Nanobody edits against an uncultured Caudovirales phage SWIM-type domain-containing protein

The target was a SWIM-type domain-containing protein from an uncultured Caudovirales phage, and the binder was a nanobody of 119 residues. The sequence shown may be one domain of the target.

Target sequence: MKGAPSMPDWRTLQLFLENDGVHEVEADSEDYQKMRCTCPMYKSGRRCKHMRYVRKRLEENGGTYSIQIPSEVADDVVVSAMKDPAVFRQFIIDHAKIEVIE
Starting binder sequence: EVQLVESGGGVVQPGGSLRLSCAASGSVYNISFMAWYRQAPGKQRELVALISSSGVIKSADSVKGRFTISRVNAKDTVYLQMNSLRPEDTALYYCYMDKAGDDGPEQYWGQGTLVTVSS

Co-folded model of the target and the binder:
Amino acid sequence: MKGAPSMPDWRTLQLFLENDGVHEVEADSEDYQKMRCTCPMYKSGRRCKHMRYVRKRLEENGGTYSIQIPSEVADDVVVSAMKDPAVFRQFIIDHAKIEVIE
Amino acid sequence: EVQLVESGGGVVQPGGSLRLSCAASGSVYNISFMAWYRQAPGKQRELVALISSSGVIKSADSVKGRFTISRVNAKDTVYLQMNSLRPEDTALYYCYMDKAGDDGPEQYWGQGTLVTVSS
Repeated sequence: MKGAPSMPDWRTLQLFLENDGVHEVEADSEDYQKMRCTCPMYKSGRRCKHMRYVRKRLEENGGTYSIQIPSEVADDVVVSAMKDPAVFRQFIIDHAKIEVIE
Repeated sequence: EVQLVESGGGVVQPGGSLRLSCAASGSVYNISFMAWYRQAPGKQRELVALISSSGVIKSADSVKGRFTISRVNAKDTVYLQMNSLRPEDTALYYCYMDKAGDDGPEQYWGQGTLVTVSS
């Protein structure tokens, strides 16, 4: 049954290294309270340590997520990457810190 | 689908060198990055080095200056040149690929190639 409003515009916020691979937390570009994770725990139970990590950082930063990127990356490169989800994901892969949660 | 095949592992003395290879076959388009991971007995698997499709390289601090990841432009093959090997580098080394798929990112692992550093 399809009748939902427009689909969320998912944007990659954070990559995580795990023993079973790389997982990521994504948020809706218009509402960062709408988040999901690609890991099996989230897919099965809607809860995971990755979501908890990102949510904590969102709360600490007043509702926005601070992506850690090198200071030498120009602002216009960042803005351009944000226009397209696939381009933005590649930008995160290239420039952002990939986290390890113990 | 994608299959990753590693080669080049073996037994080497401390201070020696090895070059690992990983060849990708199958649906090898839209690669986001390729990487080498390793897992020593009793330890968690860890990233060794990553090379993105745009050529950005990331490496673990424990291997910087000793290991070099590279990619052959004409083929979907990634290499890990390992120099100045130490006993703590002993591990099963895995090739890893992340690619963009129609329904989101897809990840693939190789079966691993064993590197043993001992006198």

What follows is prediction throughout: the structures and the changes in binding were computed, and none was measured. Numbering is sequential along each chain shown. All edits were made in the binder, several at a time. A variant predicted to bind better became the parent sequence for the next step; otherwise the parent sequence was kept.

The modelled site combined a helical stretch of the target, Arg89 to His95, with strand residues such as Leu17, Val22 and Glu24 and the loop from Glu18 to Gly21. In the starting model, binder Ser32 (CDR1) hydrogen-bonded to target Arg89, and Phe33 packed against target Val22 and Ile93. In CDR2, Ser52 and Ser54 hydrogen-bonded to target Asp94, Ser53 to target Gln90, and Lys58 to the backbone of target Ile93 and Ala96. In CDR3, Tyr96 lay on target Gly21 and Val22, and Asp98 formed a salt bridge with target Arg89.

Step 1. If p.Ser52Ala, p.Ser53Lys and p.Tyr96Arg are made together, binding to the target is likely to be much poorer. The parent sequence was kept. Ser52 and Ser53 had hydrogen-bonded to target Asp94 and Gln90, while Tyr96 had packed on target Gly21 and Val22 and bonded to the Val22 backbone. The variant had no reliably modelled placement, so its new contacts could not be read. One likely factor is that alanine has no side-chain group to hydrogen-bond with Asp94.

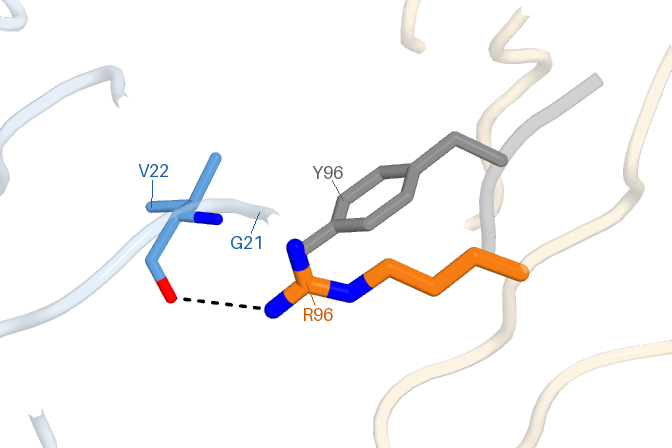
Close-up of p.Tyr96Arg with target Gly21 and Val22; the old side chain is gray, the new one orange and the target's residues blue. In every panel, a dashed line is a polar contact in that particular model; the text follows the consensus of the predictions, so the two can differ.

Step 2. Taken together, p.Leu50Asp, p.Ser53Leu and p.Tyr96Gln may well bind the target far less tightly than the running best, which was retained. Leu50, in CDR2, had only grazed target Ile98; Ser53 had held target Gln90, and Tyr96 the Gly21–Val22 stretch. Again the predicted complex was too uncertain to show what replaced these contacts. Aspartate at position 50 probably suited its surroundings badly, since it brings a charge towards nonpolar Ile98.

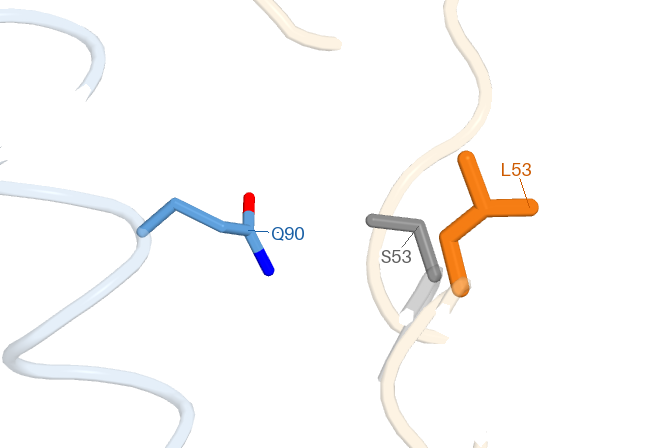
Close-up of p.Ser53Leu with target Gln90, the variant laid onto the earlier design's pose.

Step 3. In this model, p.Ser32Tyr with p.Lys58Arg appears to leave the binder better at binding the target, and the pair was carried forward. Tyr32 exchanged the serine's side-chain hydrogen bond to target Arg89 for packing against Ala86, Arg89, Gln90 and Ile93, and its backbone bond to Gln90 remained. Arg58 kept the lysine's hydrogen bonds to the backbone of target Ile93 and Ala96 and also packed on Ile98. The larger side chains presumably covered more of the target, though the two contributions cannot be separated.

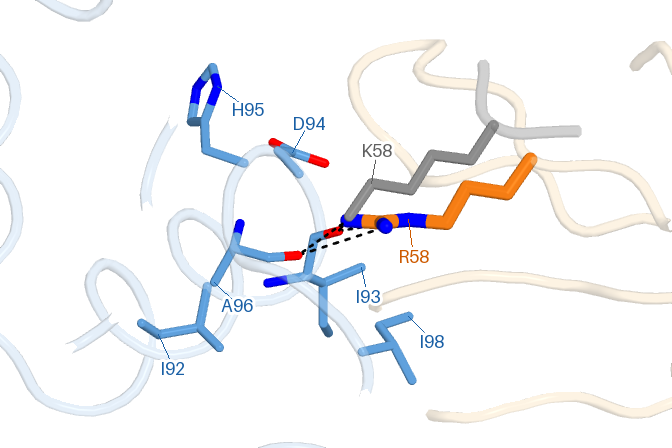
Close-up of p.Lys58Arg with target Ile93, Asp94, Ala96 and Ile98 among the residues drawn.

Step 4. For this binder, the combination of p.Ser52Asp, p.Ser54Arg, p.Arg58Asp and p.Tyr96Leu is predicted to hinder binding severely. It was not adopted. Ser52 and Ser54 had both hydrogen-bonded to target Asp94, Arg58 had held the backbone of Ile93 and Ala96, and Tyr96 had bonded to the backbone of Val22. No dependable arrangement of the variant emerged. Aspartate at position 52 would face target Asp94, and repulsion between like charges is a plausible part of the loss.

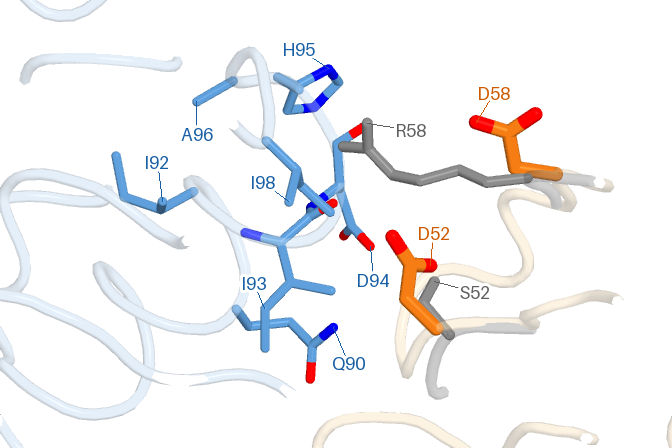
Close-up of p.Arg58Asp and p.Ser52Asp with target Gln90, Ile93, Asp94 and Ala96 among the residues drawn, the variant laid onto the earlier design's pose.

Step 5. If p.Ser52Asn, p.Ser53Ala and p.Arg58Tyr are made, binding to the target is likely to be poorer. The parent sequence stood. The binder was modelled in a different position: Asn52 packed on target Met82, Ala53 on target Ser29, and Tyr58 on target Ile69 and Val78 with a hydrogen bond to Asp75. The earlier bonds to target Asp94, Gln90 and the Ile93–Ala96 backbone were gone. These contacts do not show why the new placement should be weaker.

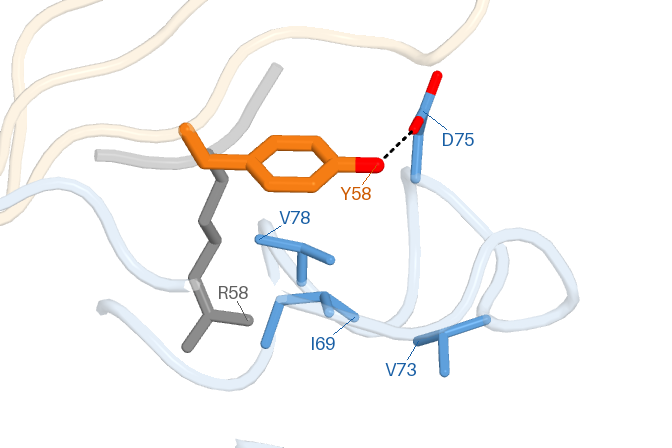
Close-up of p.Arg58Tyr with target Ile69, Val73, Asp75 and Val78, the old binder laid onto the new pose.

Step 6. Taken together, p.Tyr32Trp, p.Phe33Leu, p.Val56Phe and p.Arg58Thr may well bind the target far less tightly than the running best, and they were dropped. Before the edits, Tyr32 and Phe33 both packed on target Ile93, Val56 lay against Asp94, and Arg58 joined backbone hydrogen bonds to packing on Ile98. The variant could not be placed with confidence. Threonine is much shorter than arginine and uncharged, so it probably could not do both of Arg58's jobs.

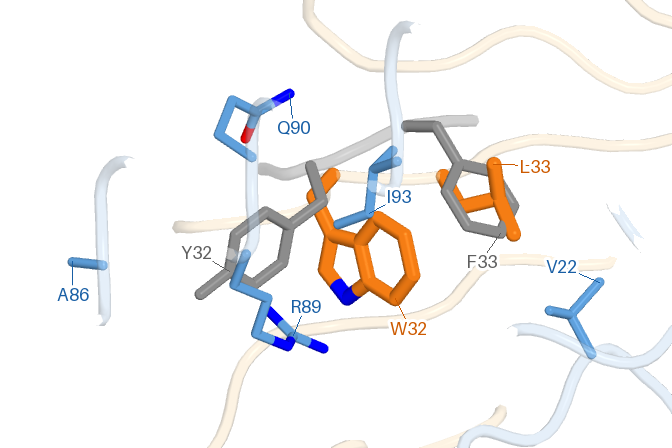
Close-up of p.Tyr32Trp and p.Phe33Leu with target Val22, Ala86, Arg89, Gln90 and Ile93.

Step 7. In this model, p.Val56Ile, p.Asp98Tyr and p.Ala100Leu appear to leave the binder better at binding the target; they entered the parent sequence. Ile56 still packed on target Asp94. Position 98 gave up its salt bridge with Arg89, but Tyr98 packed on target Val22 and Ile93 and hydrogen-bonded to Glu24. Leu100 made only marginal contact with target Ala86 and Arg89. Elsewhere, Tyr32 gained a hydrogen bond to Arg89. Tyrosine probably suited position 98 by pairing an aromatic ring with a polar hydroxyl, but the edits were not tested apart.

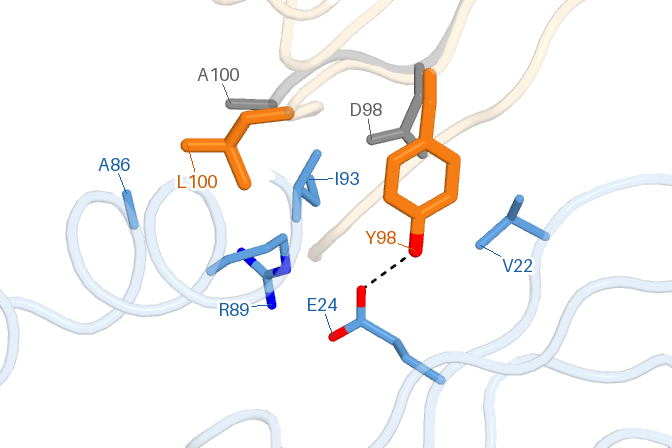
Close-up of p.Asp98Tyr and p.Ala100Leu with target Val22, Glu24, Ala86, Arg89 and Ile93.

Step 8. For this binder, p.Tyr32Glu, p.Ser52Pro, p.Arg58Lys and p.Pro105Thr together are predicted to hinder binding, and the parent sequence was unchanged. Glu32 formed a salt bridge with target Arg89 but lost Gln90. Pro52 rested on Ile93, Lys58 moved to Leu17 and lost its backbone bonds, and Thr105 kept only Thr38 of the target. Phe33 gained Leu15 and Ile98. A likely cost was at position 52, where proline's side chain cannot replace serine's hydrogen bond to target Asp94.

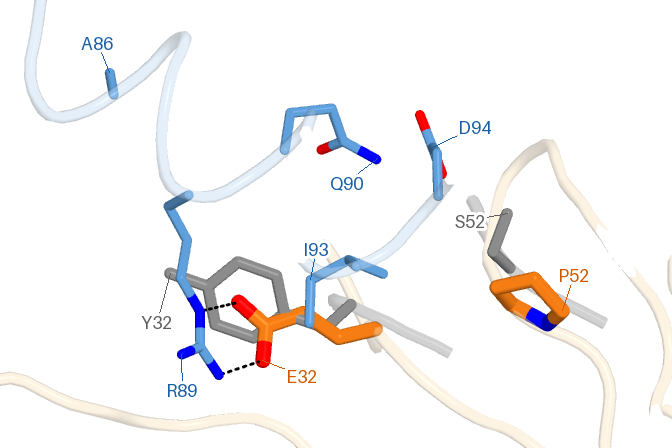
Close-up of p.Tyr32Glu and p.Ser52Pro with target Ala86, Arg89, Gln90, Ile93 and Asp94.

Step 9. If p.Ile56Ala, p.Arg58Ile and p.Tyr98Asp are made, binding to the target is likely to be much poorer. None was kept. Ala56 no longer reached target Asp94, and Asp98 only skimmed Val22, without the former bond to Glu24. Ile58 packed on target Leu17 and Ile98 but lost the hydrogen bonds to the backbone of Ile93 and Ala96. Isoleucine has no polar side-chain group, which would account for that last loss. Ser52 also lost its bond to Asp94.

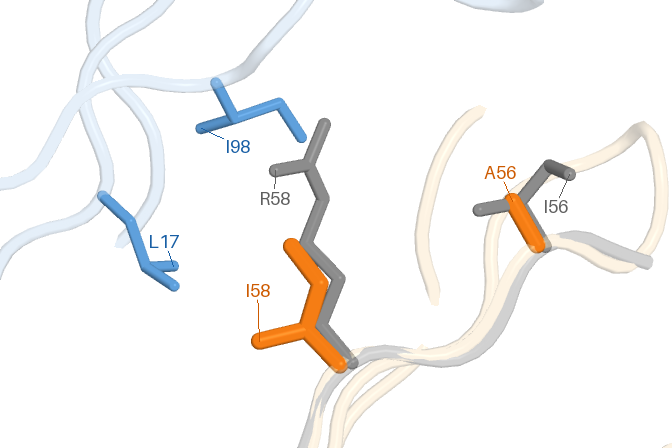
Close-up of p.Arg58Ile and p.Ile56Ala with target Leu17 and Ile98, the old binder laid onto the new pose.

Step 10. Taken together, p.Tyr32Ser, p.Ile56Val and p.Tyr98Phe may well bind the target far less tightly than the running best, so the parent sequence stayed in place. Ser32 retained a hydrogen bond to target Arg89 but lost its contacts with Gln90 and Ile93. Val56 still packed on Asp94. Phe98 made only faint contact with target Val22, Glu24 and Arg89. Without tyrosine's hydroxyl, phenylalanine could not keep the hydrogen bond to Glu24, which probably contributed to the loss.

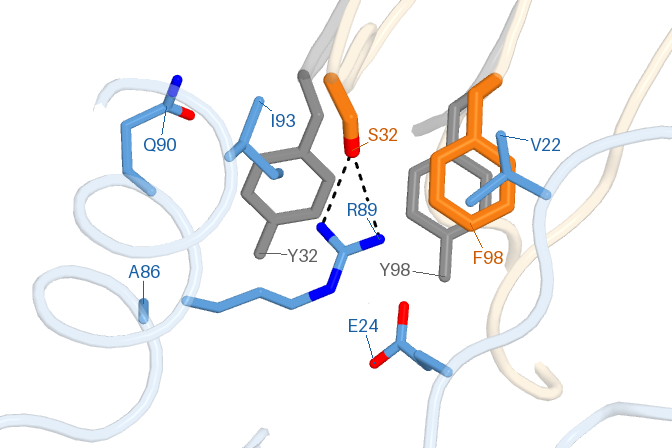
Close-up of p.Tyr32Ser and p.Tyr98Phe with target Val22, Glu24, Ala86, Arg89, Gln90 and Ile93.

Step 11. In this model, p.Ser54Thr, p.Arg58Leu and p.Tyr98Lys appear to leave the binder much worse at binding the target. The edits were discarded. The binder shifted to another surface, where Leu58 packed among target Ile67, Ile69, Met82 and Phe91. Thr54 lay on target Ser29, with a backbone hydrogen bond to the target's Tyr32. Lys98 packed on target Val79 but sat close to Lys83, and this meeting of two positive charges was probably unfavorable.

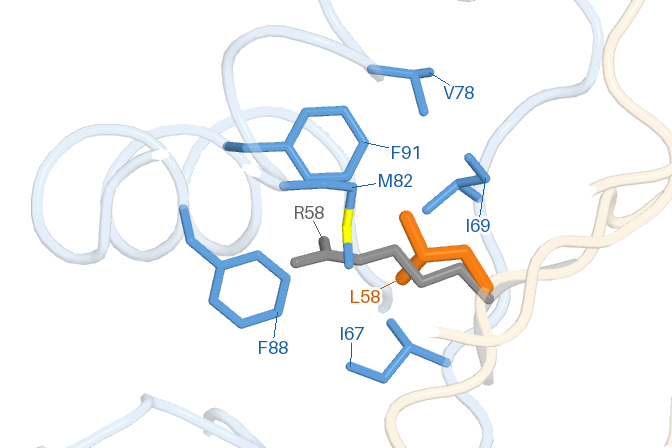
Close-up of p.Arg58Leu with target Ile67, Ile69, Met82 and Phe91 among the residues drawn, the old binder laid onto the new pose.

Step 12. For this binder, p.Phe33Met, p.Ser54Glu, p.Arg58Lys and p.Pro105Phe together are predicted to hinder binding severely, and the parent sequence was retained. Phe33 had packed on target Val22 and Ile93, Ser54 had hydrogen-bonded to Asp94, and Pro105 had touched Glu24, Thr38 and Arg89. The modelled position of the variant was not trustworthy. Glutamate at position 54 would bring a negative charge towards target Asp94, a probable source of repulsion.

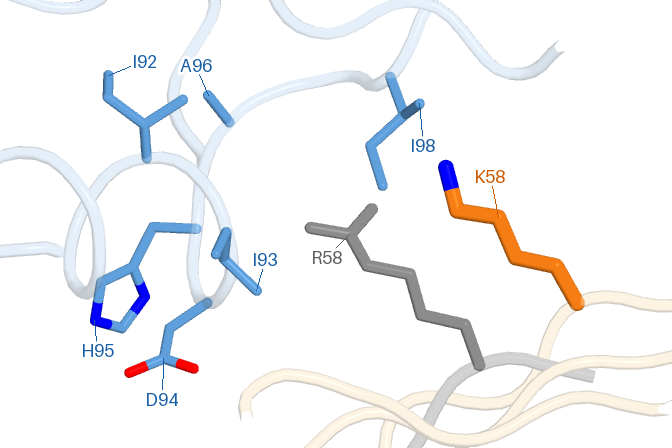
Close-up of p.Arg58Lys with target Ile93, Asp94, Ala96 and Ile98 among the residues drawn.

Step 13. If p.Tyr32Met, p.Ser54Leu and p.Arg58Lys are made, binding to the target is likely to be much poorer. The parent sequence was left as it was. Tyr32 had hydrogen-bonded to target Arg89 and packed on Gln90 and Ile93, and Ser54 had bonded to Asp94. No clear interface was predicted for the variant. Leucine cannot hydrogen-bond through its side chain, so the link from position 54 to Asp94 was presumably lost.

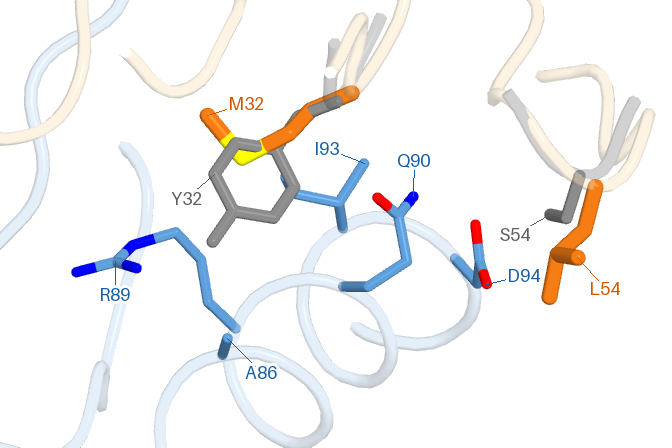
Close-up of p.Tyr32Met and p.Ser54Leu with target Ala86, Arg89, Gln90, Ile93 and Asp94.

Step 14. Taken together, p.Tyr32Gln and p.Pro105Val may well bind the target far less tightly than the running best; neither was carried forward. Gln32 kept a hydrogen bond to target Arg89 and packing on Ile93, but lost both contacts with Gln90. Val105 touched only Thr38 of the target. Phe33 and Tyr98 also came away from Ile93. Glutamine has neither a ring nor a charge to offer Arg89, which may have weakened this corner, though the contacts do not fully explain so large a drop.

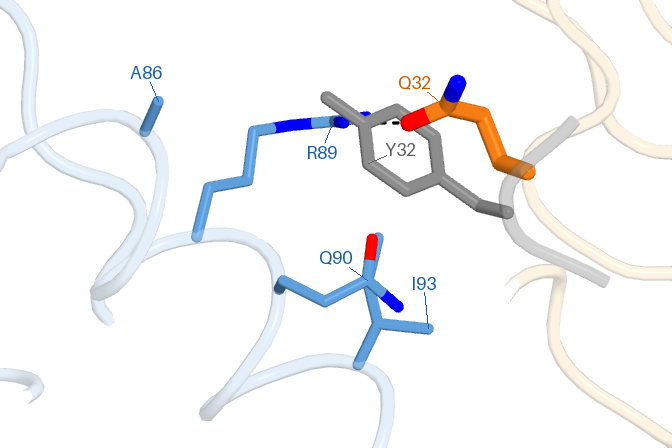
Close-up of p.Tyr32Gln with target Ala86, Arg89, Gln90 and Ile93.

Step 15. In this model, p.Tyr29Ser, p.Tyr32Asp, p.Ser54Asn and p.Tyr96His appear to leave the binder better at binding the target, and all four were adopted. Asp32 formed a salt bridge with target Arg89 and packed on Ile93, despite lying near the like-charged Glu24. Asn54 kept the hydrogen bond to target Asp94 and added packing. His96 stayed on Gly21 but lost its bond to the Val22 backbone, and residue 29 had no steady contact before or after. Phe33 gained target Leu15 and Ile98. The opposite charges of Asp32 and Arg89 probably helped, but no single edit can be credited.

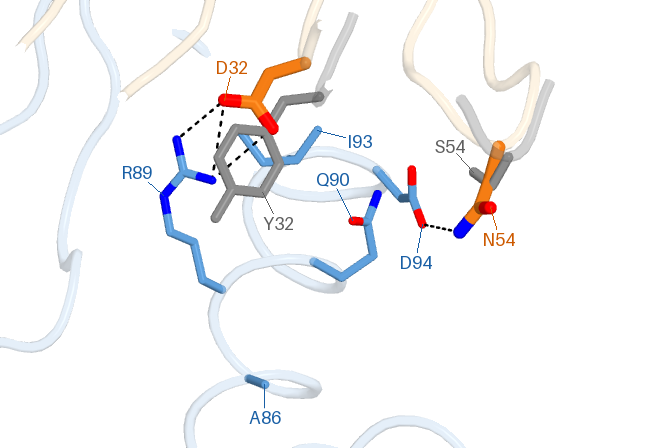
Close-up of p.Tyr32Asp and p.Ser54Asn with target Ala86, Arg89, Gln90, Ile93 and Asp94.

Step 16. For this binder, p.Phe33Trp, p.Ile56Thr and p.Gln107Asp together are predicted to hinder binding severely. The parent sequence was not altered. Trp33 still packed on target Leu15, Val22, Ile93 and Ile98, Thr56 on Asp94, and Asp107 on Gly21 with its hydrogen bond to the Val22 backbone. Nearby, Leu50 lost Ile98 and Ser52 lost its packing on Asp94. These small changes do not explain the size of the predicted loss.

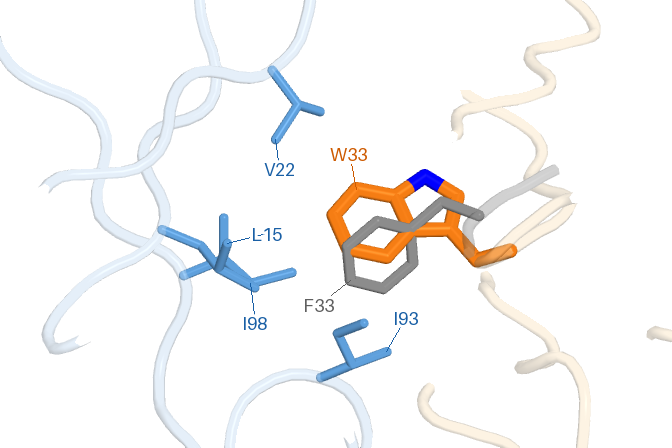
Close-up of p.Phe33Trp with target Leu15, Val22, Ile93 and Ile98.

Step 17. If p.Ser53Asp and p.Arg58Pro are made, binding to the target is likely to be much poorer, and the parent sequence was kept. Asp53 had only fleeting contact with target Gln90 and Asp94, where Ser53 had hydrogen-bonded to Gln90. Pro58 had no steady contact, whereas Arg58 had bonded to the backbone of target Ile93, Asp94 and Ala96 and packed on Ile98. Proline's short, nonpolar side chain probably could not replace that reach or hydrogen bonding.

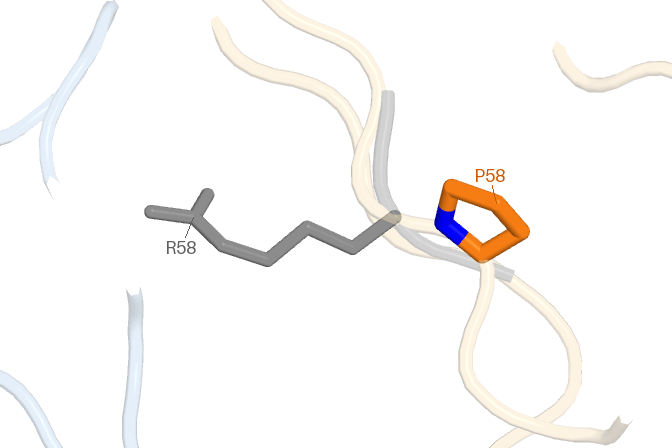
Close-up of p.Arg58Pro, the old binder laid onto the new pose, with no target residue close enough to be drawn.

Step 18. Taken together, p.Asp32Glu, p.Ser53Gly, p.Asn54Glu and p.Pro105Ala may well bind the target less tightly than the running best, and they were set aside. Glu32 preserved the salt bridge with target Arg89 and the packing on Ile93, and Ala105 stayed on Thr38. Gly53 lost target Gln90. Glu54 packed on Gln90 instead of holding Asp94, perhaps because the two negative charges repel. His96 also lost Gly21.

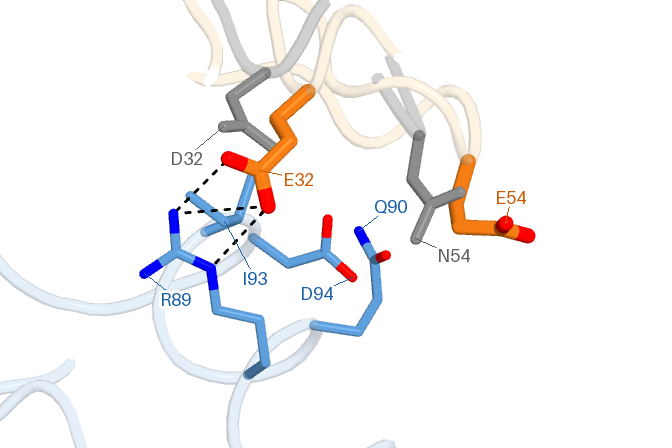
Close-up of p.Asp32Glu and p.Asn54Glu with target Arg89, Gln90, Ile93 and Asp94.

Step 19. In this model, p.Asp32Glu, p.Ser53Tyr, p.Ile56Leu and p.Leu100Glu appear to leave the binder much worse at binding the target. The parent sequence remained. Asp32 had paired with target Arg89, Ser53 had bonded to Gln90, Ile56 had packed on Asp94, and Leu100 had packed on Glu24 and Arg89. The variant's interface could not be modelled reliably. Glutamate at position 100 would carry the same charge as neighboring target Glu24, a possible reason for the loss.

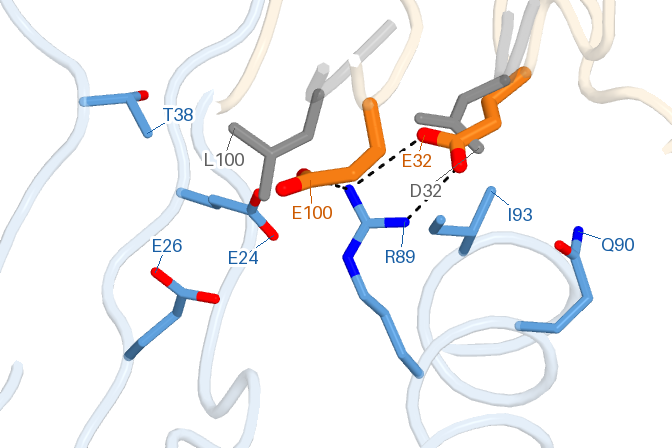
Close-up of p.Leu100Glu and p.Asp32Glu with target Glu24, Thr38, Arg89, Gln90 and Ile93 among the residues drawn.

The best design overall was the variant from step 15, predicted to bind far better than the starting sequence.

Final binder sequence: EVQLVESGGGVVQPGGSLRLSCAASGSVSNIDFMAWYRQAPGKQRELVALISSNGIIRSADSVKGRFTISRVNAKDTVYLQMNSLRPEDTALYYCHMYKLGDDGPEQYWGQGTLVTVSS

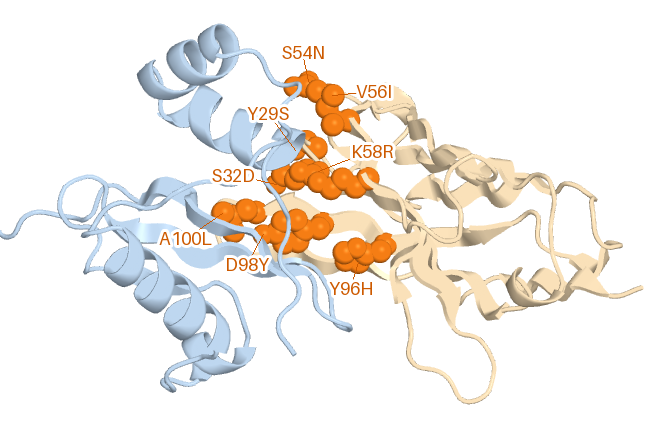
The whole final complex, with the target in pale blue, the binder in pale orange and the side chains that differ from the start as orange spheres.

What this target wants from a binder

The predictions favor a CDR2 that grips target Asp94, Gln90 and the nearby backbone. Small polar side chains suited this stretch: serine at 52 and 53, and serine or asparagine at 54. Every replacement tried at 52 and 53 came in a weaker set. Position 58 favored arginine, which joined backbone hydrogen bonds to packing on Ile98; shorter, nonpolar or acidic replacements all sat in weaker sets. Valine or isoleucine served at 56.

In CDR1, position 32 should engage target Arg89, and both tyrosine and aspartate appeared in improved designs. Glutamate kept the salt bridge, yet only in weaker combinations. Phenylalanine at 33 is the safest choice for the nonpolar patch around Val22 and Ile93. In CDR3, tyrosine at 98 combined packing with a hydrogen bond to Glu24, and phenylalanine, aspartate and lysine there all fell in much weaker sets. Tyrosine or histidine suited 96, leucine 100 and proline 105.

The predictions advise against adding acids opposite Asp94, as at 52 or 54, and against giving up polar groups that reach Asp94, Gln90 or Glu24. Because edits were always made in groups, these are preferences drawn from combinations, not proven effects of single residues.